# Tuning a minibinder against a MerR family regulator

The target is a MerR family transcriptional regulator from Nonomuraea, or possibly one domain of it. Its binding site is mostly helical, with a short stretch of loop, and mixes hydrophobic and charged side chains.

Target sequence: MDDTLIDIGEVARRSGLAASALRFYERKGLIRAEGRNGLRRAYRPETLERLALISCARDAGFTLSEIAEFLAARPSDERLRARMAAKEREVSQRVDQLTRLRDSLRHAVVCTHDPLVECPEFKQAVRRVPQG

Starting minibinder, 77 residues long: SGSEATIEAFKATAEGFIALAKKKKDLKIIEALMSGVEETYDYVLENFDIKDKEKLESVKENAMLRLMDVMREVRNQ

Structure prediction before any mutation:
């Protein structure tokens, strides 16, 4: 691990989050500034990885409360594990849907049928996309 | 109740900030609006007797997250 602290401006730039968002996350206990020189908030480098995890979890539909529990979790938290398993299933379904869409688009890029919608491989890929 | 009416007023203020953020699409304005949500939250807690503090905090959290999403959208465009 790199011992060099990163100031709040650099964390904001590298994470894509405004400084106010970083302070909000800090007040929620999701990240922690080291505060070493007292002049400017500074963070350990692993804060960037934590922020990326928080962003991914938000995209998956987790609340900040659920994220806080996950970040503090021990392996023995069975309720959290069940919640994670349910979210994993939901995310897996979305991955499957996006994979099928990607495959359809990938085929459409190279298909020479006129019109493209008449391509058998495109029609088959579309049929595999869940309707709902 | 007066507490619930105050929470709804805070929510309406936050919705106004989000609408303005979407209209202006300016990173500095959006950051100022995020600070404004935090300051308004603190003001409400300091000056009003809020019974359901968890609801007030959840309104703030929702507003902050939505403003962060607008900022991300603006940065990507």
């Amino acid at each position: 691990m790199d011992d060099t602290l990163i100031d709040i401006g650099e964390v904001a730039r590298r994470s894509g989050l405004a400084a106010s968002a970083l302070r909000f996350y800090e007040r929620k206990g999701l990240i922690r500034a080291e505060g070493r020189n007292g002049l400017r908030r500074a963070y350990r480098p692993e804060t960037l990885e934590r922020l990326a995890l928080i962003s991914c979890a938000r995209d998956a539909g987790f609340t900040l409360s659920e994220i806080a529990e996950f970040l503090a979790a021990r392996p023995s938290d069975e309720r959290l594990r069940a919640r994670m398993a349910a979210k994993e299933r939901e995310v897996s379904q979305r991955v499957d849907q996006l994979t099928r869409l990607r495959d359809s688009l990938r085929h459409a890029v190279v298909c020479t049928h006129d019109p493209l919608v008449e391509c058998p491989e495109f029609k088959q890929a579309v049929r595999r996309v869940p309707q709902g | 109740s007066g507490s619930e009416a105050t929470i709804e007023a805070f929510k309406a203020t936050a919705e106004g900030f989000i609408a303005l953020a979407k209209k202006k699409k300016d990173l500095k304005i959006i950051e100022a609006l995020m600070s404004g949500v935090e300051e308004t939250y603190d003001y409400v807690l300091e000056n009003f007797d809020i019974k359901d503090k968890e609801k007030l905090e959840s309104v703030k959290e929702n507003a902050m997250l939505r403003l962060m999403d607008v900022m991300r959208e603006v940065r990507n465009q």

All structures here are computed, so every effect on binding is a prediction, not a measurement. Each round mutates the binder's parent sequence, meaning the best design so far, and only improvements are carried forward.

1. Problem: Binder Glu57, on helix 3, forms a salt bridge with target Lys28. Would Glu57 to Arg cost the binder its grip? Solution: Yes, the predicted grip loosens sharply. No reliable binding pose emerges, perhaps because arginine sets a positive charge against the lysine.

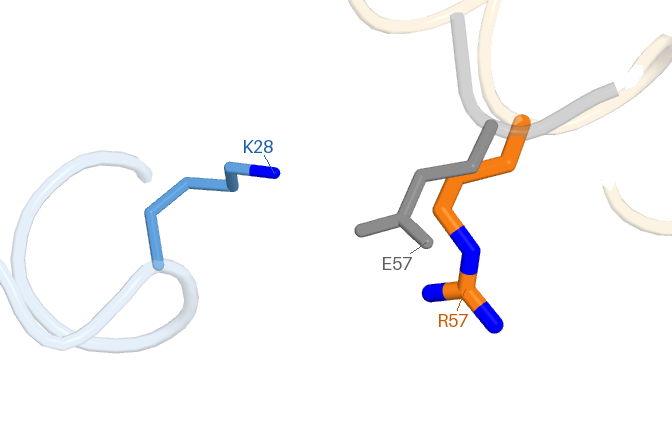
Glu57 to Arg near target Lys28, with the old side chain gray, the new one orange and the target blue. These views use one predicted model apiece and draw its polar contacts as dashes; the text goes by what most predictions agree on, which may be fewer bonds.

2. Problem: Binder Leu65 rests against target Arg58 and Leu64, with a backbone hydrogen bond to Arg58, and binder Asp69 pairs with that same arginine. Would Leu65 to Asp plus Asp69 to Gln be expected to raise or lower binding? Solution: Lower it, most likely by a lot. The binder's placement becomes uncertain. Lost hydrophobic packing, a lost charge pair or both could be responsible.

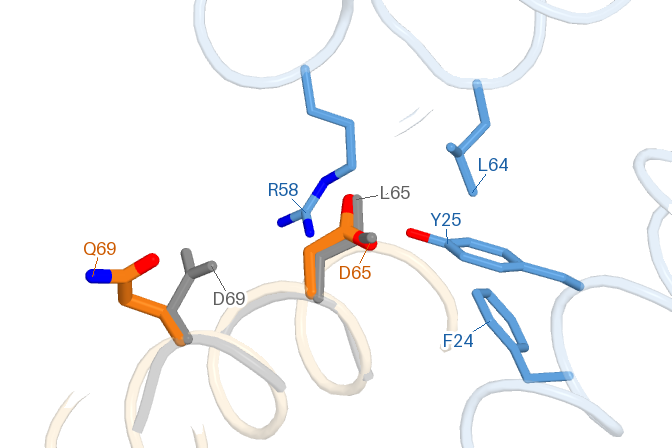
Leu65 to Asp and Asp69 to Gln on the parent's pose, with target Phe24, Tyr25, Arg58 and Leu64.

3. Problem: Binder Glu61 touches target Phe24 and Leu64 and forms a salt bridge with Lys28. Is Glu61 to Asp better, worse or a tie? Solution: Far better in the prediction, so it joins the parent sequence. Asp61 keeps the bridge and lies against target Phe24 and Lys28. Binder Leu65 and Met68 now reach Phe24 too, and binder Tyr41 meets target Arg27. The shorter acid may let the helices settle closer.

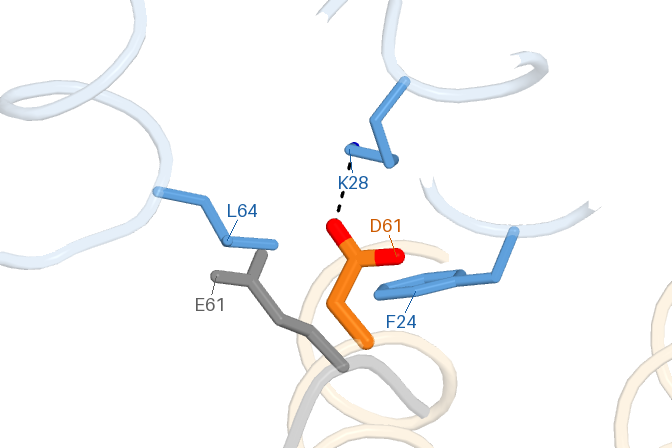
Glu61 to Asp with target Phe24, Lys28 and Leu64.

4. Problem: Binder Glu31, on helix 2, sits against target Ala18 and Ser20. Does Glu31 to Gln undermine what the parent sequence does well? Solution: Yes, predicted binding suffers badly. Gln31 touches only Ala18, and binder Tyr41 leaves target Arg27. Glutamine is similar in size, so charge probably matters: a target helix begins here, and its exposed backbone NH groups would suit an acid.

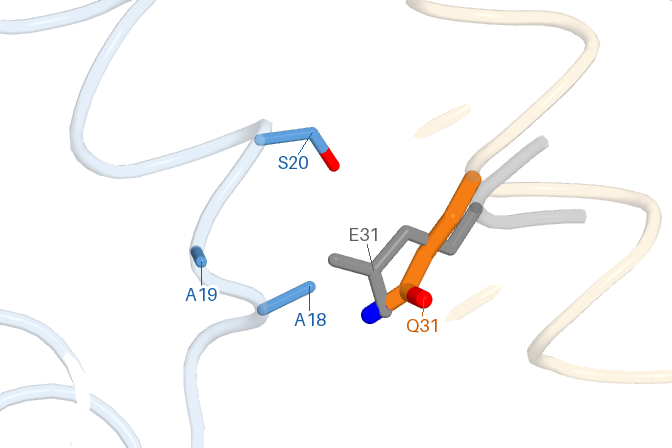
Glu31 to Gln with target Ala18, Ala19 and Ser20.

5. Problem: Binder Glu31 and Met71 both contact target Ala18, and Glu31 also meets Ser20. What is the call on Glu31 to Leu plus Met71 to Phe: keep, cut or indifferent? Solution: Cut; modelled binding is far worse. There is no dependable pose. Losing the acid is a plausible cause, though this round cannot separate the mutations.

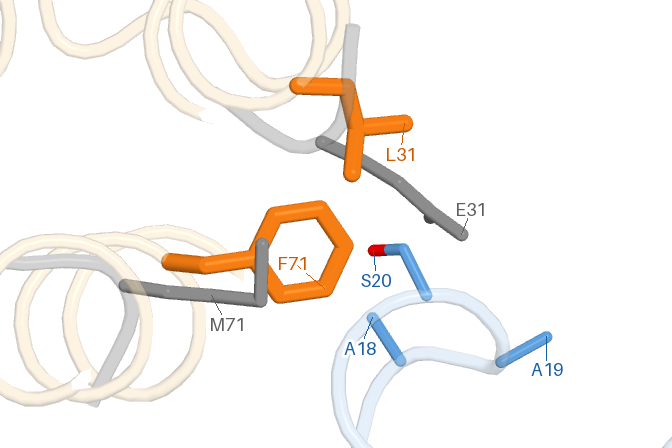
Glu31 to Leu and Met71 to Phe with target Ala18, Ala19 and Ser20.

6. Problem: Binder Glu38 makes a salt bridge with target Arg27. Would Glu38 to Arg loosen the binder's hold? Solution: Yes, the computed hold is much weaker. The complex has no trustworthy arrangement, and repulsion from target Arg27 and nearby Arg23 is a likely reason.

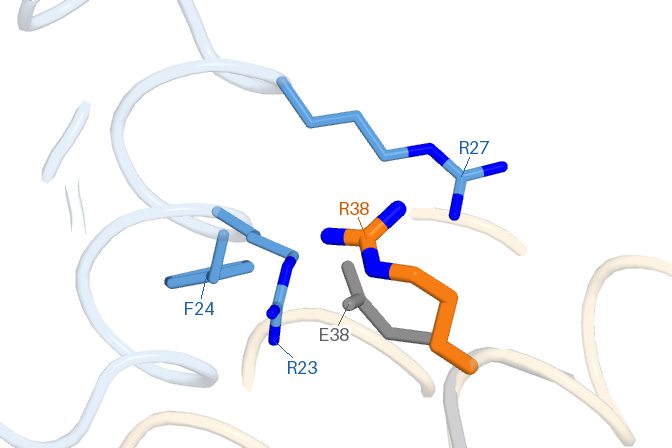
Glu38 to Arg on the parent's pose, with target Arg23, Phe24 and Arg27.

7. Problem: Binder Met64 leans on target Phe24. Should we expect Met64 to Ser to raise or lower binding? Solution: Lower it, most likely. Ser64 still touches the ring, but binder Tyr41 loses target Arg27. A small polar side chain probably covers an aromatic surface less well than methionine.

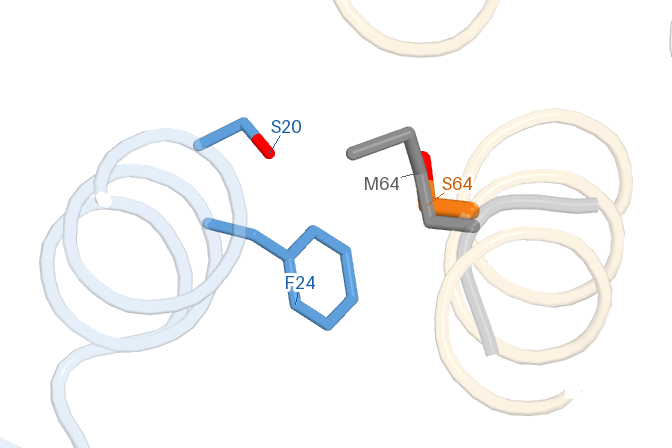
Met64 to Ser with target Ser20 and Phe24.

8. Problem: Binder Met71 lies against target Ala18. Does Met71 to Gly rate as better, worse or a tie? Solution: A predicted tie, so methionine stays. Gly71 makes no lasting contact, but binder Glu31 gains a hydrogen bond to target Ser20 and a salt bridge to target Arg23, which also bonds to binder Ser35. These gains may offset the lost packing.

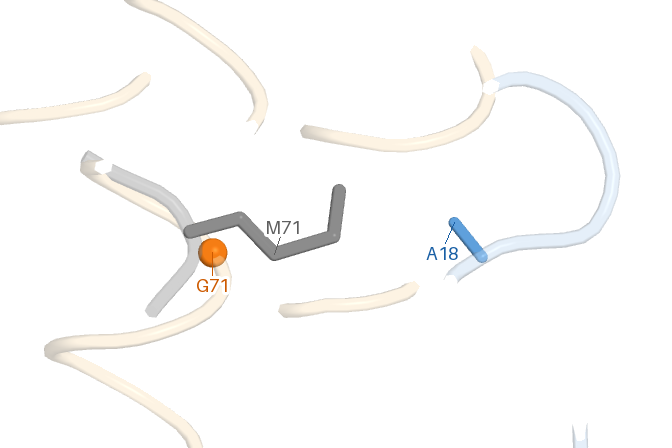
Met71 to Gly with target Ala18.

9. Problem: Binder Asp61 and Met64 both touch target Phe24, and Asp61 pairs with target Lys28. Does Asp61 to Trp plus Met64 to Leu undercut the parent sequence? Solution: Yes, expected binding drops steeply. No convincing pose remains. Tryptophan removes the charge pair and may crowd the interface, but leucine's share of the damage is unknown.

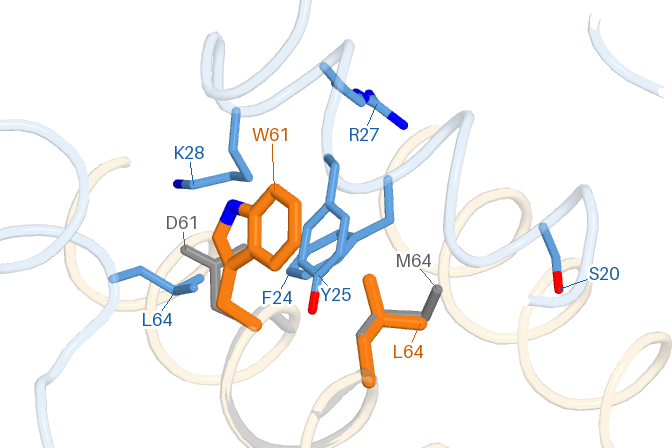
Asp61 to Trp and Met64 to Leu on the parent's pose, with target residues including Phe24 and Lys28.

10. Problem: Binder Glu31 contacts target Ala18 and Ser20. For Glu31 to Ile, is the verdict keep, cut or indifferent? Solution: Cut; predicted binding worsens greatly. The binder cannot be placed with confidence. Like glutamine and leucine, isoleucine is uncharged, which strengthens the case for an acid here.

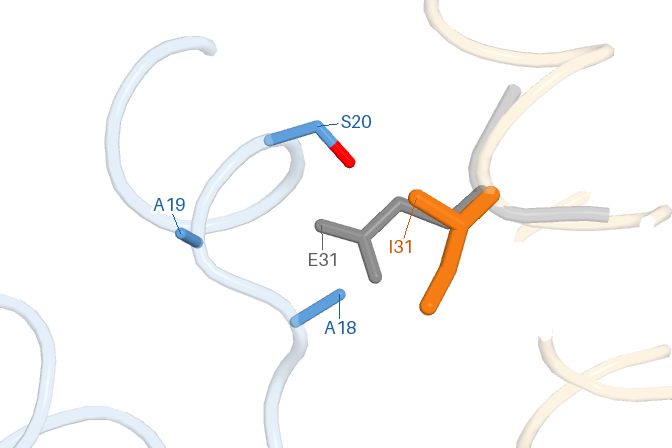
Glu31 to Ile with target Ala18, Ala19 and Ser20.

11. Problem: Binder Glu38 and Arg72 form salt bridges with target Arg27 and Asp59, respectively. Would Glu38 to Leu plus Arg72 to Lys weaken the grip? Solution: No, the modelled grip tightens, and both enter the parent sequence. Leu38 nestles against target Phe24 and Arg27, while Lys72 keeps its bridge. Binder Ser35 bonds to target Arg23, and binder Lys60 trades an unfavorable approach to Arg27 for contact with Phe24, though binder Tyr41 slips off Arg27. Fuller coverage of the ring may explain the gain, but neither mutation is tested alone.

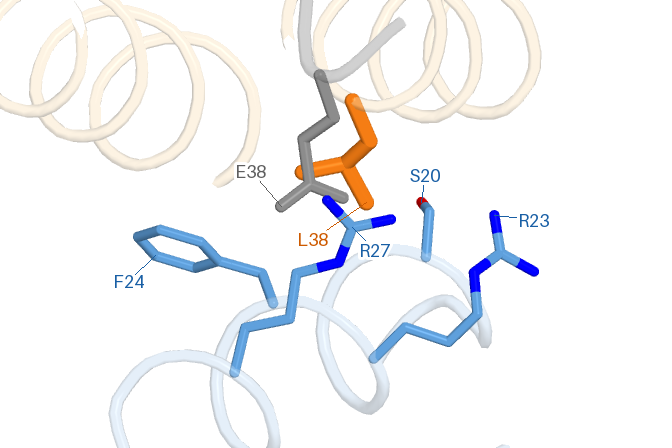
Glu38 to Leu with target Ser20, Arg23, Phe24 and Arg27.

12. Problem: Binder Asp42 pairs with target Arg27, and binder Leu65 contacts target Phe24, Arg58 and Leu64. Is Asp42 to His plus Leu65 to Asp expected to raise or lower binding? Solution: Lower it, probably drastically. No clear pose is found. Both variants carrying Asp65 fare badly, suggesting that this patch dislikes charge, although each also removes a salt bridge.

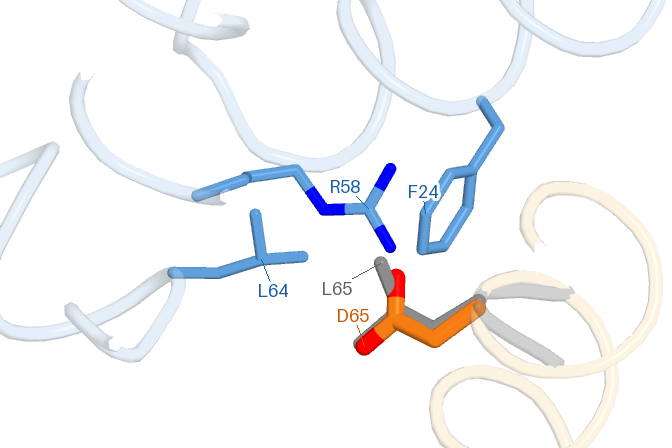
Leu65 to Asp on the parent's pose, with target Phe24, Arg58 and Leu64.

13. Problem: Binder Asp42 has its salt bridge to target Arg27. Is Asp42 to Val better, worse or a tie? Solution: Far worse, as computed. Val42 only grazes the arginine, and binder Leu38 loses contact with it too. The acid may hold Arg27 where leucine can pack against it.

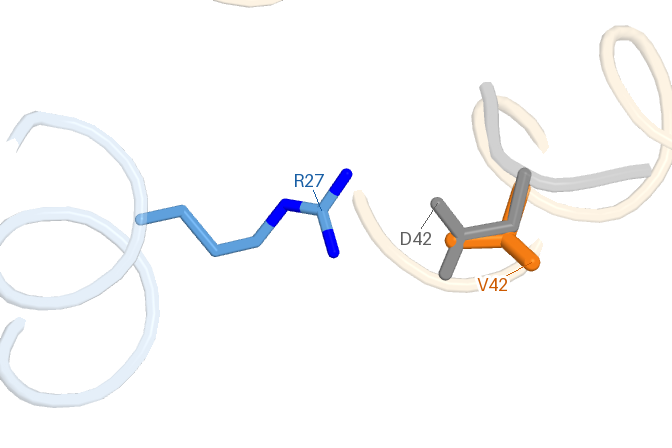
Asp42 to Val with target Arg27.

14. Problem: Binder Glu57 pairs with target Lys28. Does Glu57 to Asp erode the parent sequence's strengths? Solution: No, predicted binding keeps pace, and glutamate stays. Asp57 has no consistent target contact, so this bridge seems dispensable. That points to the added arginine as the trouble in round 1.

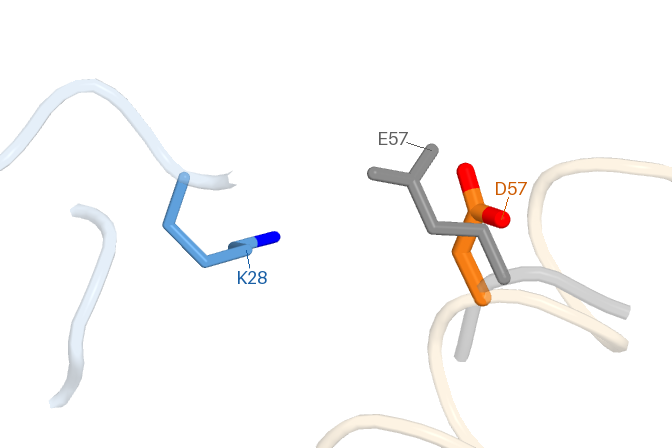
Glu57 to Asp with target Lys28.

15. Problem: Binder Leu65 sits among target Phe24, Arg58 and Leu64. Keep, cut or indifferent on Leu65 to Trp? Solution: Indifferent; computed binding is flat, and leucine stays. Trp65 retains Arg58 and Leu64 but exchanges Phe24 for target Tyr25 and Ile67. Binder Asp61 and Met68 pick up target Leu64 and Arg58, respectively. The gains and the loss may cancel.

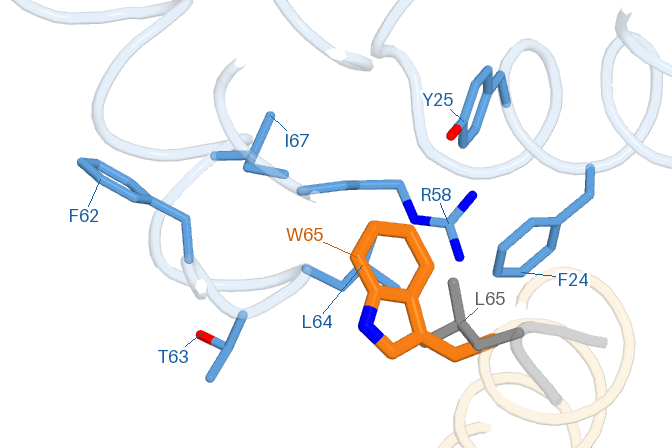
Leu65 to Trp with target residues including Phe24, Tyr25, Arg58, Leu64 and Ile67.

16. Problem: Binder Met71 rests on target Ala18. Would a Met71 to Tyr variant lose its hold? Solution: No, the predicted hold tightens, and tyrosine joins the parent sequence. Tyr71 still covers Ala18. Binder Glu31 gains a hydrogen bond to the target's Ala19 backbone and contact with Ser20, while binder Met34 leaves target Ala21. The ring may help seat the acid at the start of the target helix.

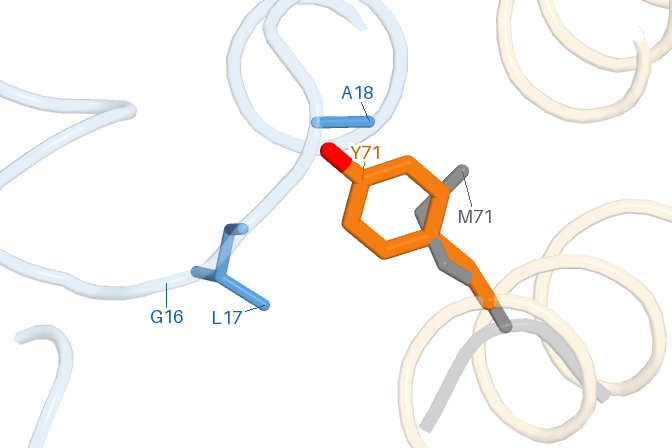
Met71 to Tyr with target Gly16, Leu17 and Ala18.

17. Problem: Binder Asp42 forms a charge pair with target Arg27. Would Asp42 to Glu be expected to raise or lower binding? Solution: Neither, most likely, so aspartate stays. Glu42 preserves the salt bridge, suggesting that charge matters more than length here.

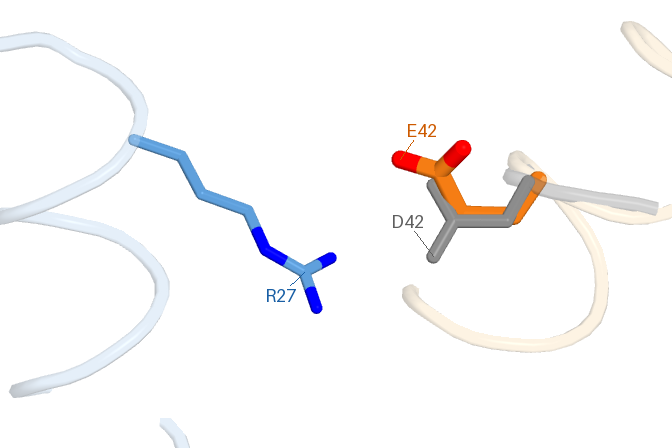
Asp42 to Glu with target Arg27.

18. Problem: Binder Leu65 touches target Phe24, Arg58 and Leu64. Does Leu65 to Phe come out better, worse or tied? Solution: Worse in the prediction. Phe65 has the same partners, and binder Glu31 adds target Ala18, so the contacts do not explain the drop. Nor does size alone, since tryptophan ties.

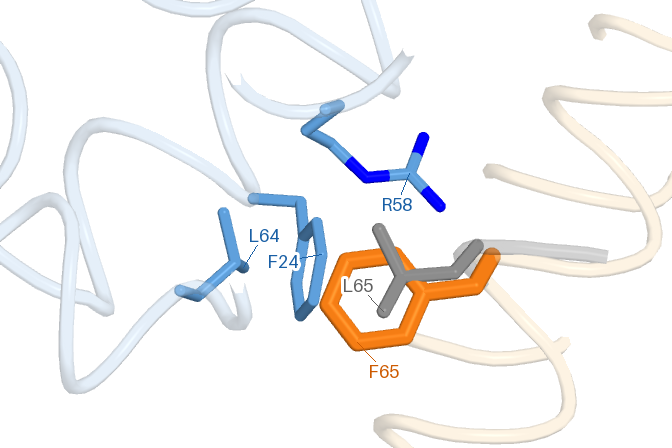
Leu65 to Phe with target Phe24, Arg58 and Leu64.

19. Problem: Binder Tyr41 only brushes target Arg27. Does Tyr41 to Asp set the parent sequence back? Solution: No, modelled binding holds level, and tyrosine stays. Asp41 also makes little contact, so it probably sits too far out for its charge to help.

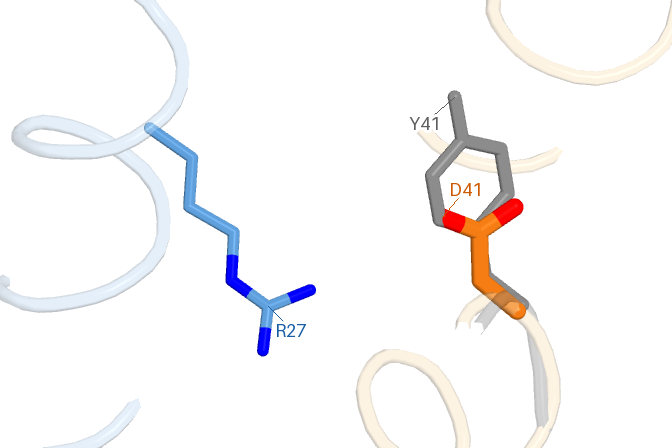
Tyr41 to Asp with target Arg27.

The best design is the round 16 variant, carrying Glu38 to Leu, Glu61 to Asp, Met71 to Tyr and Arg72 to Lys. It is predicted to bind far better than the start, with a confidently modelled interface.

Final sequence: SGSEATIEAFKATAEGFIALAKKKKDLKIIEALMSGVLETYDYVLENFDIKDKEKLESVKDNAMLRLMDVYKEVRNQ

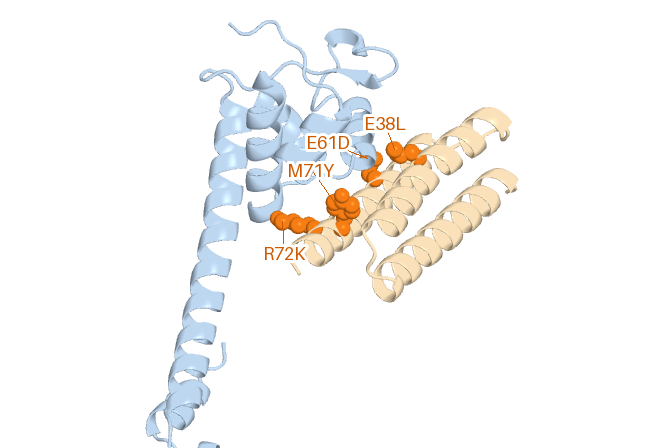
The final complex, with the target pale blue, the binder pale orange and the mutated side chains as orange spheres.

For this target, the predictions favor a hydrophobic center around its Phe24, supplied by binder Leu38, Met64, Leu65 and Met68. Serine at 64 and phenylalanine at 65 do worse, while tryptophan at 65 brings no gain. Over target Ala18, tyrosine is preferred at binder position 71.

Around that center, they favor well-placed acids on the binder: Glu31 at target Ala19 and Ser20, either acid at 42 for target Arg27, and the short Asp61 for target Lys28. Binder Asp69 and Lys72 pair with target Arg58 and Asp59, though their individual worth is untested. Positions 41 and 57 both tolerate aspartate.

The predictions argue against arginine at binder positions 38 and 57, where it faces positive target residues, and against removing the acids at 31 and 42. Aspartate at 65 and tryptophan at 61 also look risky, although that evidence comes only from paired mutations.